# Mutational analysis of a minibinder against a Dickeya YdgH/BhsA/McbA-like domain containing protein

Target sequence: MNMKTVFTAIALSTLSVGAFAATEIQYPQGQEIGSISASANTLDSLQAQLASKADAAGAKSFQITSVQGDDTLHGNAVLYK

Starting minibinder, 77 residues: DEEEAKIRTFYTIVKHLIIRNPGKRNKRIVRDVKRFIKKMKDKKLLREFLTKLIALAKEVKNTELEKEIKKILKELQ

In silico complex, binder last:
Amino acid sequence: MNMKTVFTAIALSTLSVGAFAATEIQYPQGQEIGSISASANTLDSLQAQLASKADAAGAKSFQITSVQGDDTLHGNAVLYK
Amino acid sequence: DEEEAKIRTFYTIVKHLIIRNPGKRNKRIVRDVKRFIKKMKDKKLLREFLTKLIALAKEVKNTELEKEIKKILKELQ
């Protein structure tokens, strides 16, 4: 895909360092490699778990597709390479 | 910017929760928002974040949440 080189340069210009978890995105970007879900009791814990699972799966980015639940929150995200 | 990315992700999560369950979990959202903003440093970004939440709460007609988030915004200033 002739757009891959341009996207790679843009991603490097954002200076995403290896110490950070996979980056959350609003729109599909790159190759979809799977999906994840996480459960947590707080919103920031859910954020951390989704990012951690995306990172563990080797994803460069993830798109959060839903958040639901009452006492226990459930989140779903699509992973991209 | 790392802080901007954290604020954007947190907003996305809160937005999904607000839209899916309008009028519920106001206390949960207020508590979690207050906790989150204490961890952040960039007050300009936080004001923008809170303004977006207020607009969302108004759009879904969650008057109590709208009132509580406005209160948080005033205290931030």

The target site combined helical residues (including Leu43, Asp44, Leu46 and Gln47), strand residues (including Phe62, Ile64, Val67 and Leu73) and polar loop residues (including Glu24, Gln26, Asn41, Asp70 and Asp71). All structures were computed, so every effect on binding is a prediction and not a measurement.

Each candidate was made by mutating the running best and was compared with it. The first running best was the starting binder, which the model could not place confidently on the target.

## Candidate 1

Ile13→Phe in helix 1, combined with Arg25→Ser in a loop, ranked lower. The pair added aromatic bulk and removed a positive charge, but neither version docked reliably, so no contact could explain the decline.

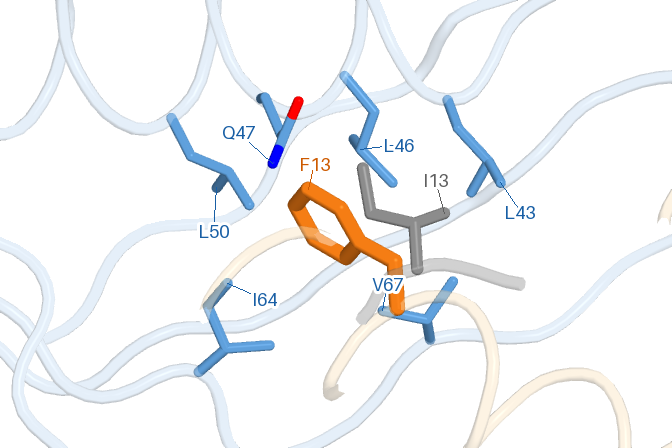
Ile13→Phe near target Leu43, Leu46, Ile64 and Val67, with the old side chain gray, the new one orange and target residues blue. Only one of the repeated predictions is pictured each time, with dashes for its possible hydrogen bonds; the text counts only contacts that most of the models share.

## Candidate 2

Leu17→Lys in helix 1 and Arg35→Glu in helix 2 were together disfavored by the calculation. One put a charge in place of a hydrophobic side chain and the other reversed a charge. Placement remained uncertain, and their effects could not be separated.

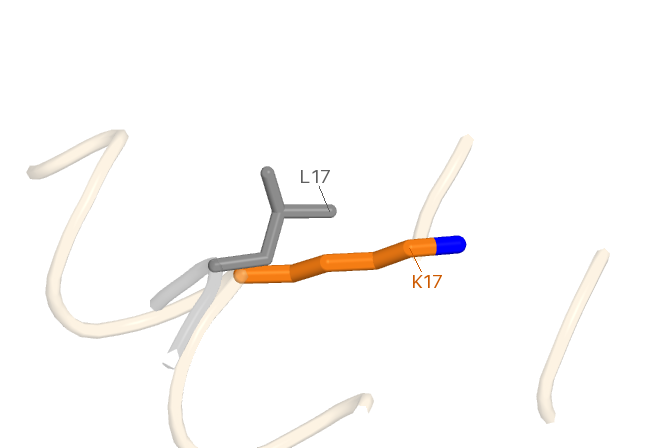
Leu17→Lys, with no target residue near enough to be drawn.

## Candidate 3

Phe10→Glu with Ile13→Leu, both in helix 1, left the rank essentially unchanged and was not retained. Position 10 traded its ring for an acid while position 13 stayed aliphatic, and no dependable pose emerged.

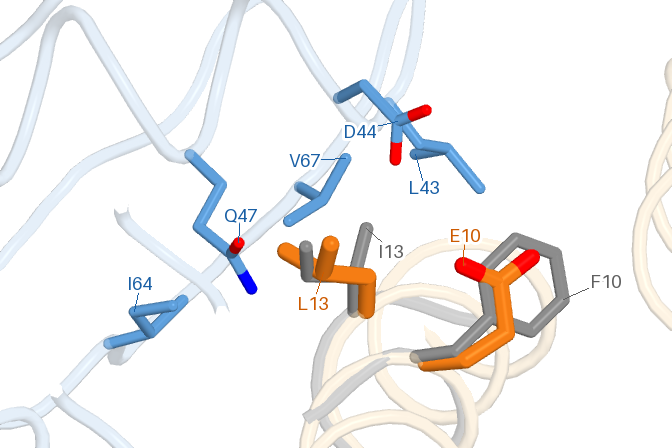
Phe10→Glu and Ile13→Leu beside target Leu43, Asp44, Gln47, Ile64 and Val67.

## Candidate 4

With Ile13→Asp and Arg25→Tyr, the binder was less likely to bind, by the model. Aspartate is charged and suits helices poorly, but the pose was unresolved and the lost loop arginine could equally have mattered.

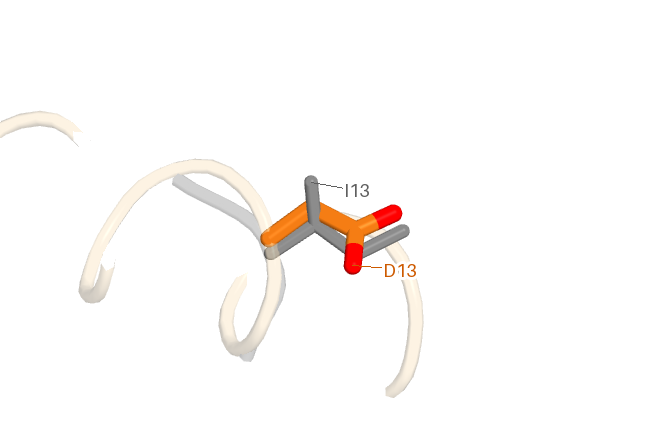
Ile13→Asp, with no target residue within drawing range.

## Candidate 5

Glu2→Arg ranked about level with the running best and was set aside. Reversing a charge at the start of helix 1 did not settle the binder on the target.

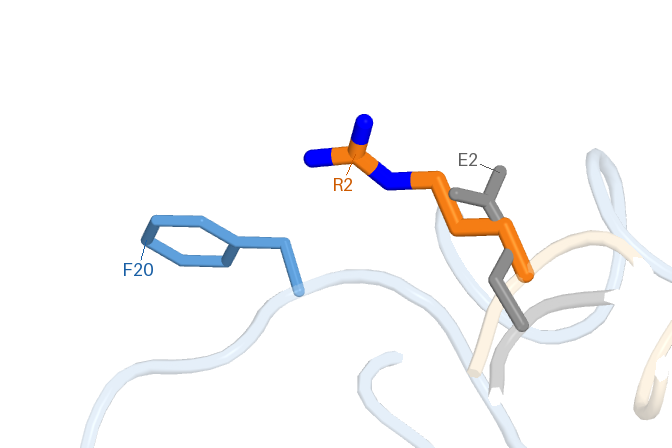
Glu2→Arg near target Phe20.

## Candidate 6

Arg20→Tyr in helix 1 and Asp32→Glu in helix 2 were jointly neutral in the calculation and were not kept. Exchanging a charge for a ring and lengthening an acid left the docking uncertain.

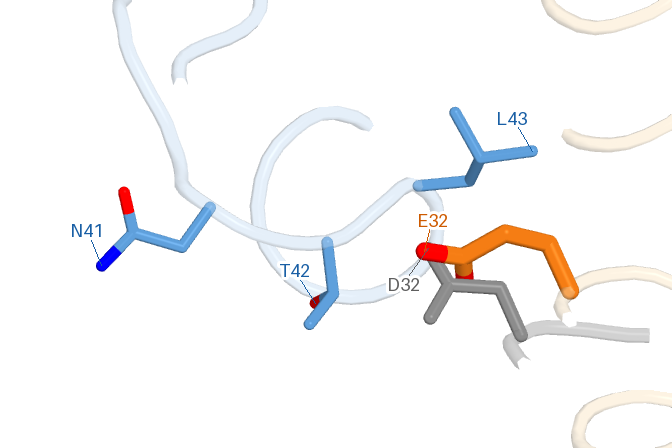
Asp32→Glu beside target Asn41, Thr42 and Leu43.

## Candidate 7

His16→Leu was expected to leave affinity much as it was. Helix 1 became more hydrophobic but still found no reliable position, and histidine stayed.

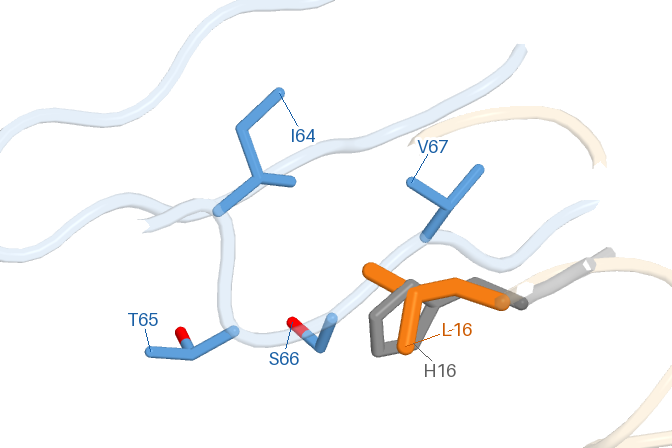
His16→Leu beside target Ile64, Thr65, Ser66 and Val67.

## Candidate 8

Thr9→Ser in helix 1, paired with Lys39→Met in helix 2, ranked lower. A methyl group and a positive charge were removed, with no trustworthy contacts to show which mattered.

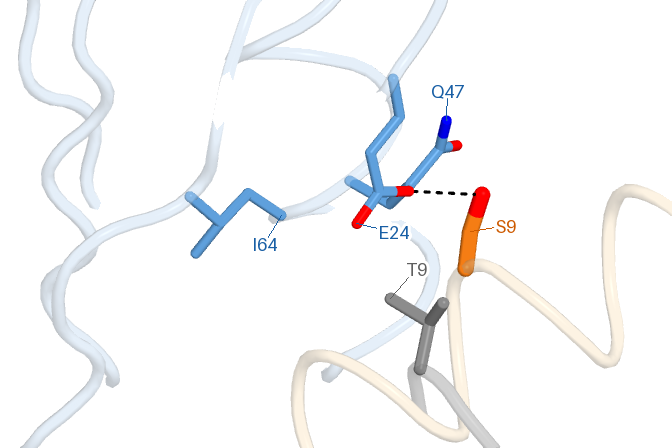
Thr9→Ser near target Glu24, Gln47 and Ile64.

## Candidate 9

Val14→Gln was expected to reduce affinity. A polar amide may have disturbed hydrophobic packing around helix 1, although the uncertain pose could not confirm this.

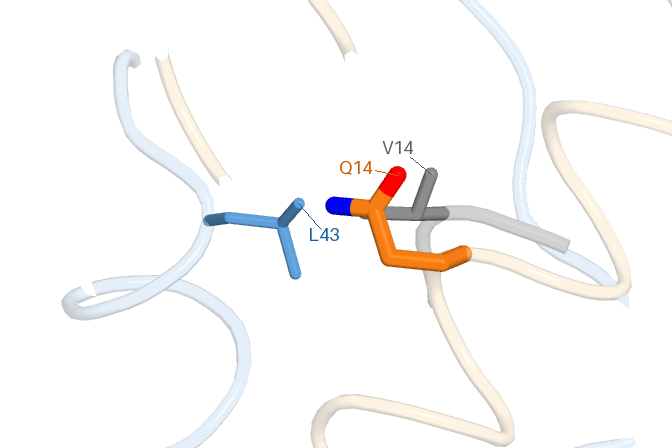
Val14→Gln near target Leu43.

## Candidate 10

Asp32→Gly made little difference to the rank and was dropped. The acid in helix 2 seemed dispensable in this background, which still lacked a defined interface.

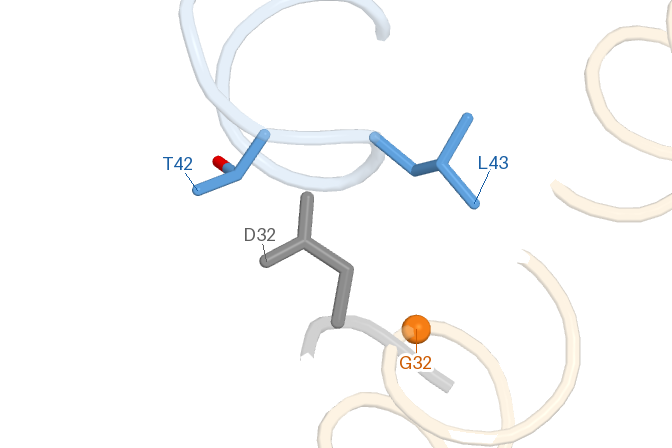
Asp32→Gly beside target Thr42 and Leu43.

## Candidate 11

Ile13→Ala was disfavored by the calculation, again without a credible pose. Candidates bearing Phe, Asp or Ala here had all declined, whereas the one bearing Leu held level. This suggested a preference for a medium-sized aliphatic side chain, though only alanine was tested alone. The starting binder remained the running best.

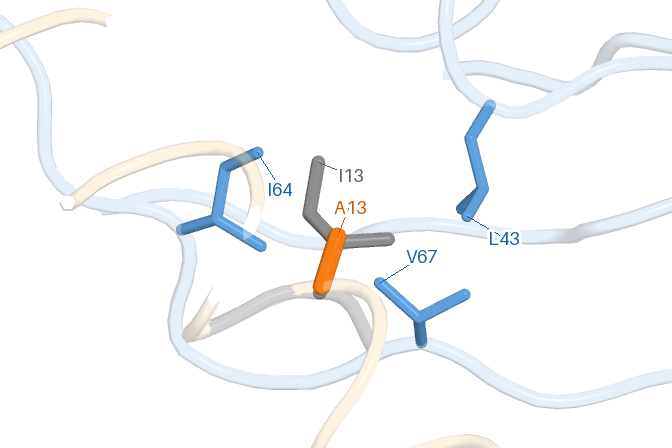
Ile13→Ala near target Leu43, Ile64 and Val67.

## Candidate 12

Asp1→Ser at the N-terminus, Arg8→Asn in helix 1 and Leu45→Ala in helix 3 together ranked higher and became the running best. The binder now had a confident pose, in which Asn8 only grazed target Glu24, and Ser1 and Ala45 made no consistent target contact. These sparse contacts did not explain the gain, and no single mutation could be credited.

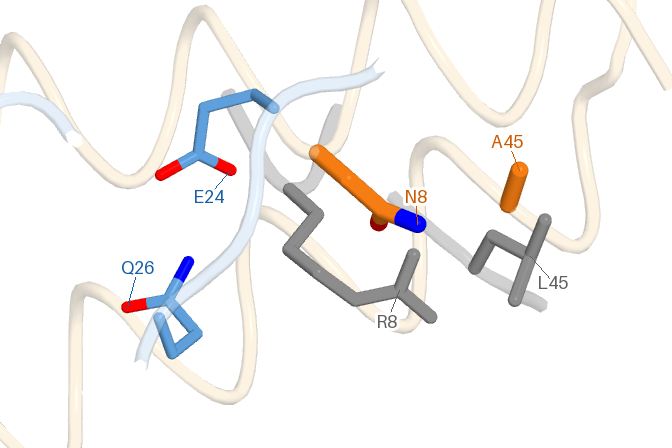
Arg8→Asn and Leu45→Ala, shown with target Glu24 and Gln26.

## Candidate 13

Arg28→Lys in helix 2 was expected to enhance affinity greatly and was carried forward. Arg28 had hydrogen-bonded to the backbone of target Asn41, Asp70 and Asp71 and rested against Leu73. Lys28 instead formed salt bridges with the two aspartates, suggesting that its compact ammonium group suited this acidic loop better than the broad guanidinium.

Binder Phe10 also gained packing against target Gln47. Binder Arg25 gave up its salt bridge to target Asp70 and its hydrogen bond to the Gly69 backbone, bonding instead to the backbone of Asn41 and Asp70.

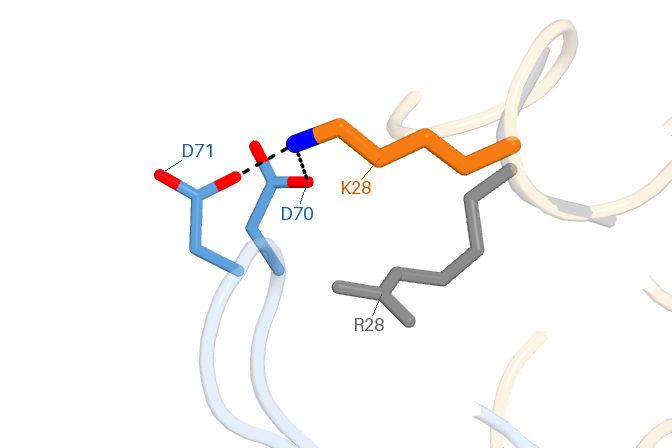
Arg28→Lys beside target Asp70 and Asp71.

## Candidate 14

Lys6→Ala in helix 1 with Glu48→Leu in helix 3 was more likely to bind, by the model, and became the running best. The backbone of Lys6 had hydrogen-bonded to target Gln47, which Ala6 merely brushed. Position 48 had no lasting target contact in either form.

Binder Thr9 moved its packing from target Glu24 to Phe62, and binder Arg35 settled against target Asp44. Binder Arg25 recovered its salt bridge to target Asp70 but lost the Asn41 bond, while binder His16 left target Ser66. The benefit may have come from this readjustment, for which either mutation could have been responsible.

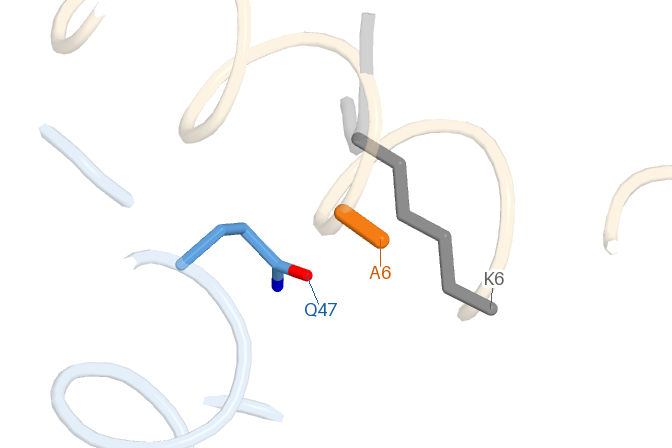
Lys6→Ala beside target Gln47.

## Candidate 15

Asn8→Asp and Leu17→Ala, both in helix 1, ranked far lower and were discarded. Leu17 had packed against target Leu43, Gln68 and Leu73, whereas Ala17 reached only Leu43. Asp8, like the asparagine before it, had only a glancing contact with target Glu24, but now brought a like charge to it.

Lost hydrophobic packing and charge repulsion were both plausible causes. Binder Arg35 also moved from target Asp44 to Thr42, and new packing by binder Thr9 and Ile13 evidently did not compensate.

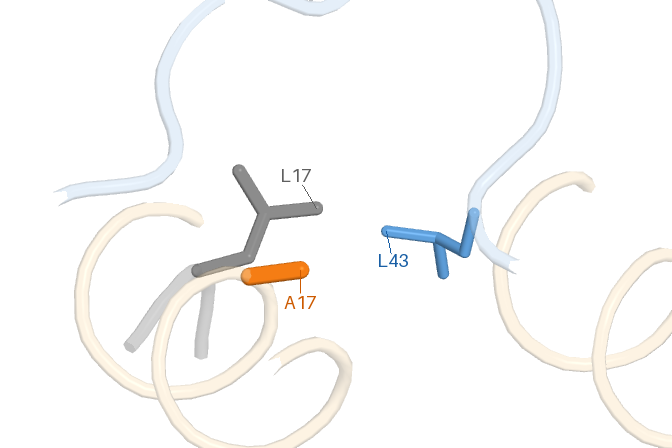
Leu17→Ala beside target Leu43.

## Candidate 16

His16→Ile in helix 1 and Glu59→Lys in helix 3 were favored by the calculation and adopted as the running best. His16 had hydrogen-bonded to the backbone of target Ile64 and lain against Ile64, Thr65 and Val67. Ile16 kept only Val67, a suitably nonpolar partner. Position 59 made no stable target contact before or after.

Binder Asn8 and Lys28 gained hydrogen bonds to the backbone of target Glu24 and Asn41, respectively. Binder Leu17 and Arg25 lost contact with target Leu73, and Arg25 also lost its bond to the Asp70 backbone. Since leucine at position 16 had been neutral in the starting binder, added hydrophobicity alone was not a clear explanation, and Lys59 may have contributed.

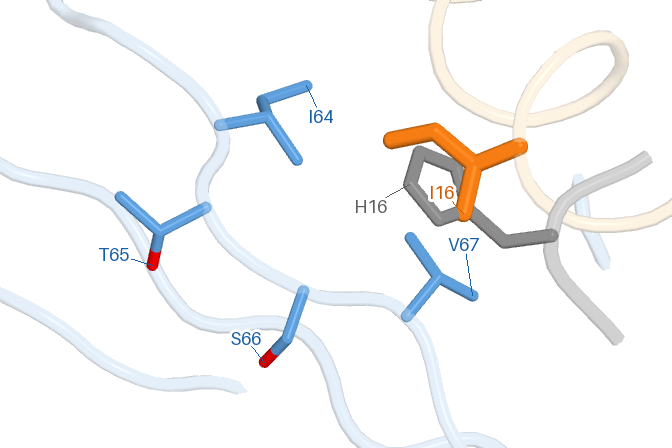
His16→Ile beside target Ile64, Thr65, Ser66 and Val67.

## Candidate 17

Lys15→Ala in helix 1 was expected to reduce affinity sharply and was rejected. Lys15 had made no persistent target contact. With alanine, the pose shifted, position 15 packed against target Ile10, and binder Asn8 lost its bond to the Glu24 backbone. The lysine may have helped maintain the binder's orientation, perhaps by discouraging a competing hydrophobic contact.

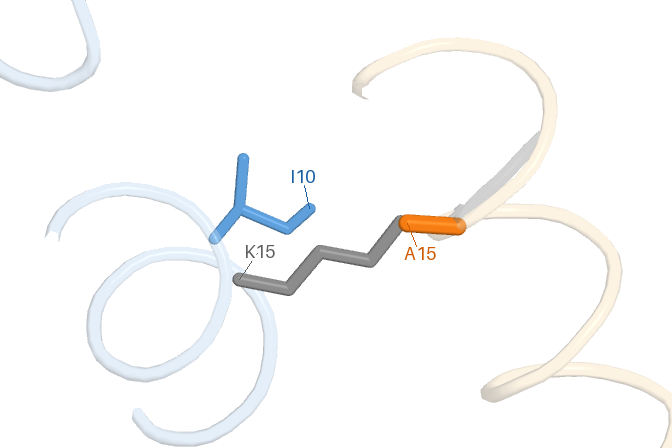
Lys15→Ala beside target Ile10.

## Final design

Candidate 16 was the best overall, combining the mutations of candidates 12, 13, 14 and 16. It ranked far above the starting binder and had a confidently predicted interface.

Final sequence: SEEEAAINTFYTIVKILIIRNPGKRNKKIVRDVKRFIKKMKDKKALRLFLTKLIALAKKVKNTELEKEIKKILKELQ

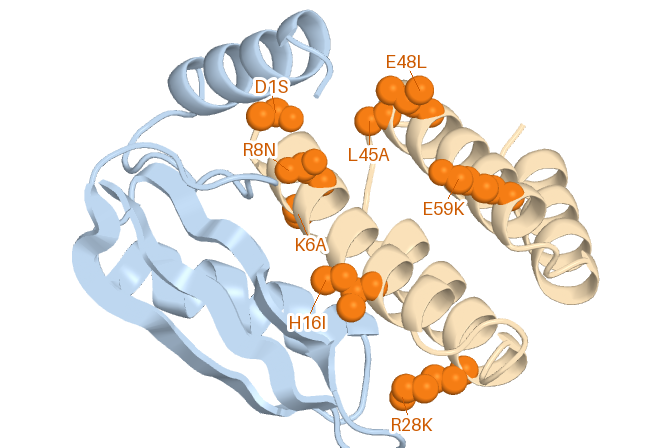
The final complex, with the target pale blue, the binder pale orange and side chains that differ from the start as orange spheres.

## What the predictions favor at this target

The predictions favored a hydrophobic face on binder helix 1. Phe10, Ile13, Ile16 and Leu17 together covered target Leu43, Leu46, Gln47, Ile64 and Val67, with medium-sized aliphatic residues apparently suiting positions 13 and 17. Alongside, small neutral polar residues served the rim: binder Asn8 and Thr12 hydrogen-bonded to target Glu24, Thr12 also bonded to Gln26, and Thr9 packed on Gln47 and Phe62.

Basic side chains matched the target's acidic patches. Binder Arg25 formed salt bridges with target Asp70 and Asp71, and binder Arg35 and Lys39 with target Asp44, against which binder Phe36 packed. Lysine at binder position 28 gave the clearest single gain, although in the final model it bonded to the target Asn41 backbone and packed on Leu73 instead of bridging the aspartates. Binder Asp32 contacted target Thr42 and Leu43 but lay close to the like charge of Asp44.

The calculation argued against alanine at binder position 13, glutamine at 14 and alanine at 15, where lysine mattered despite lacking a direct contact. Evidence from paired mutations only also cautioned against shortening or charging Leu17, placing an acid at position 8, and replacing Arg25, Arg35 or Lys39.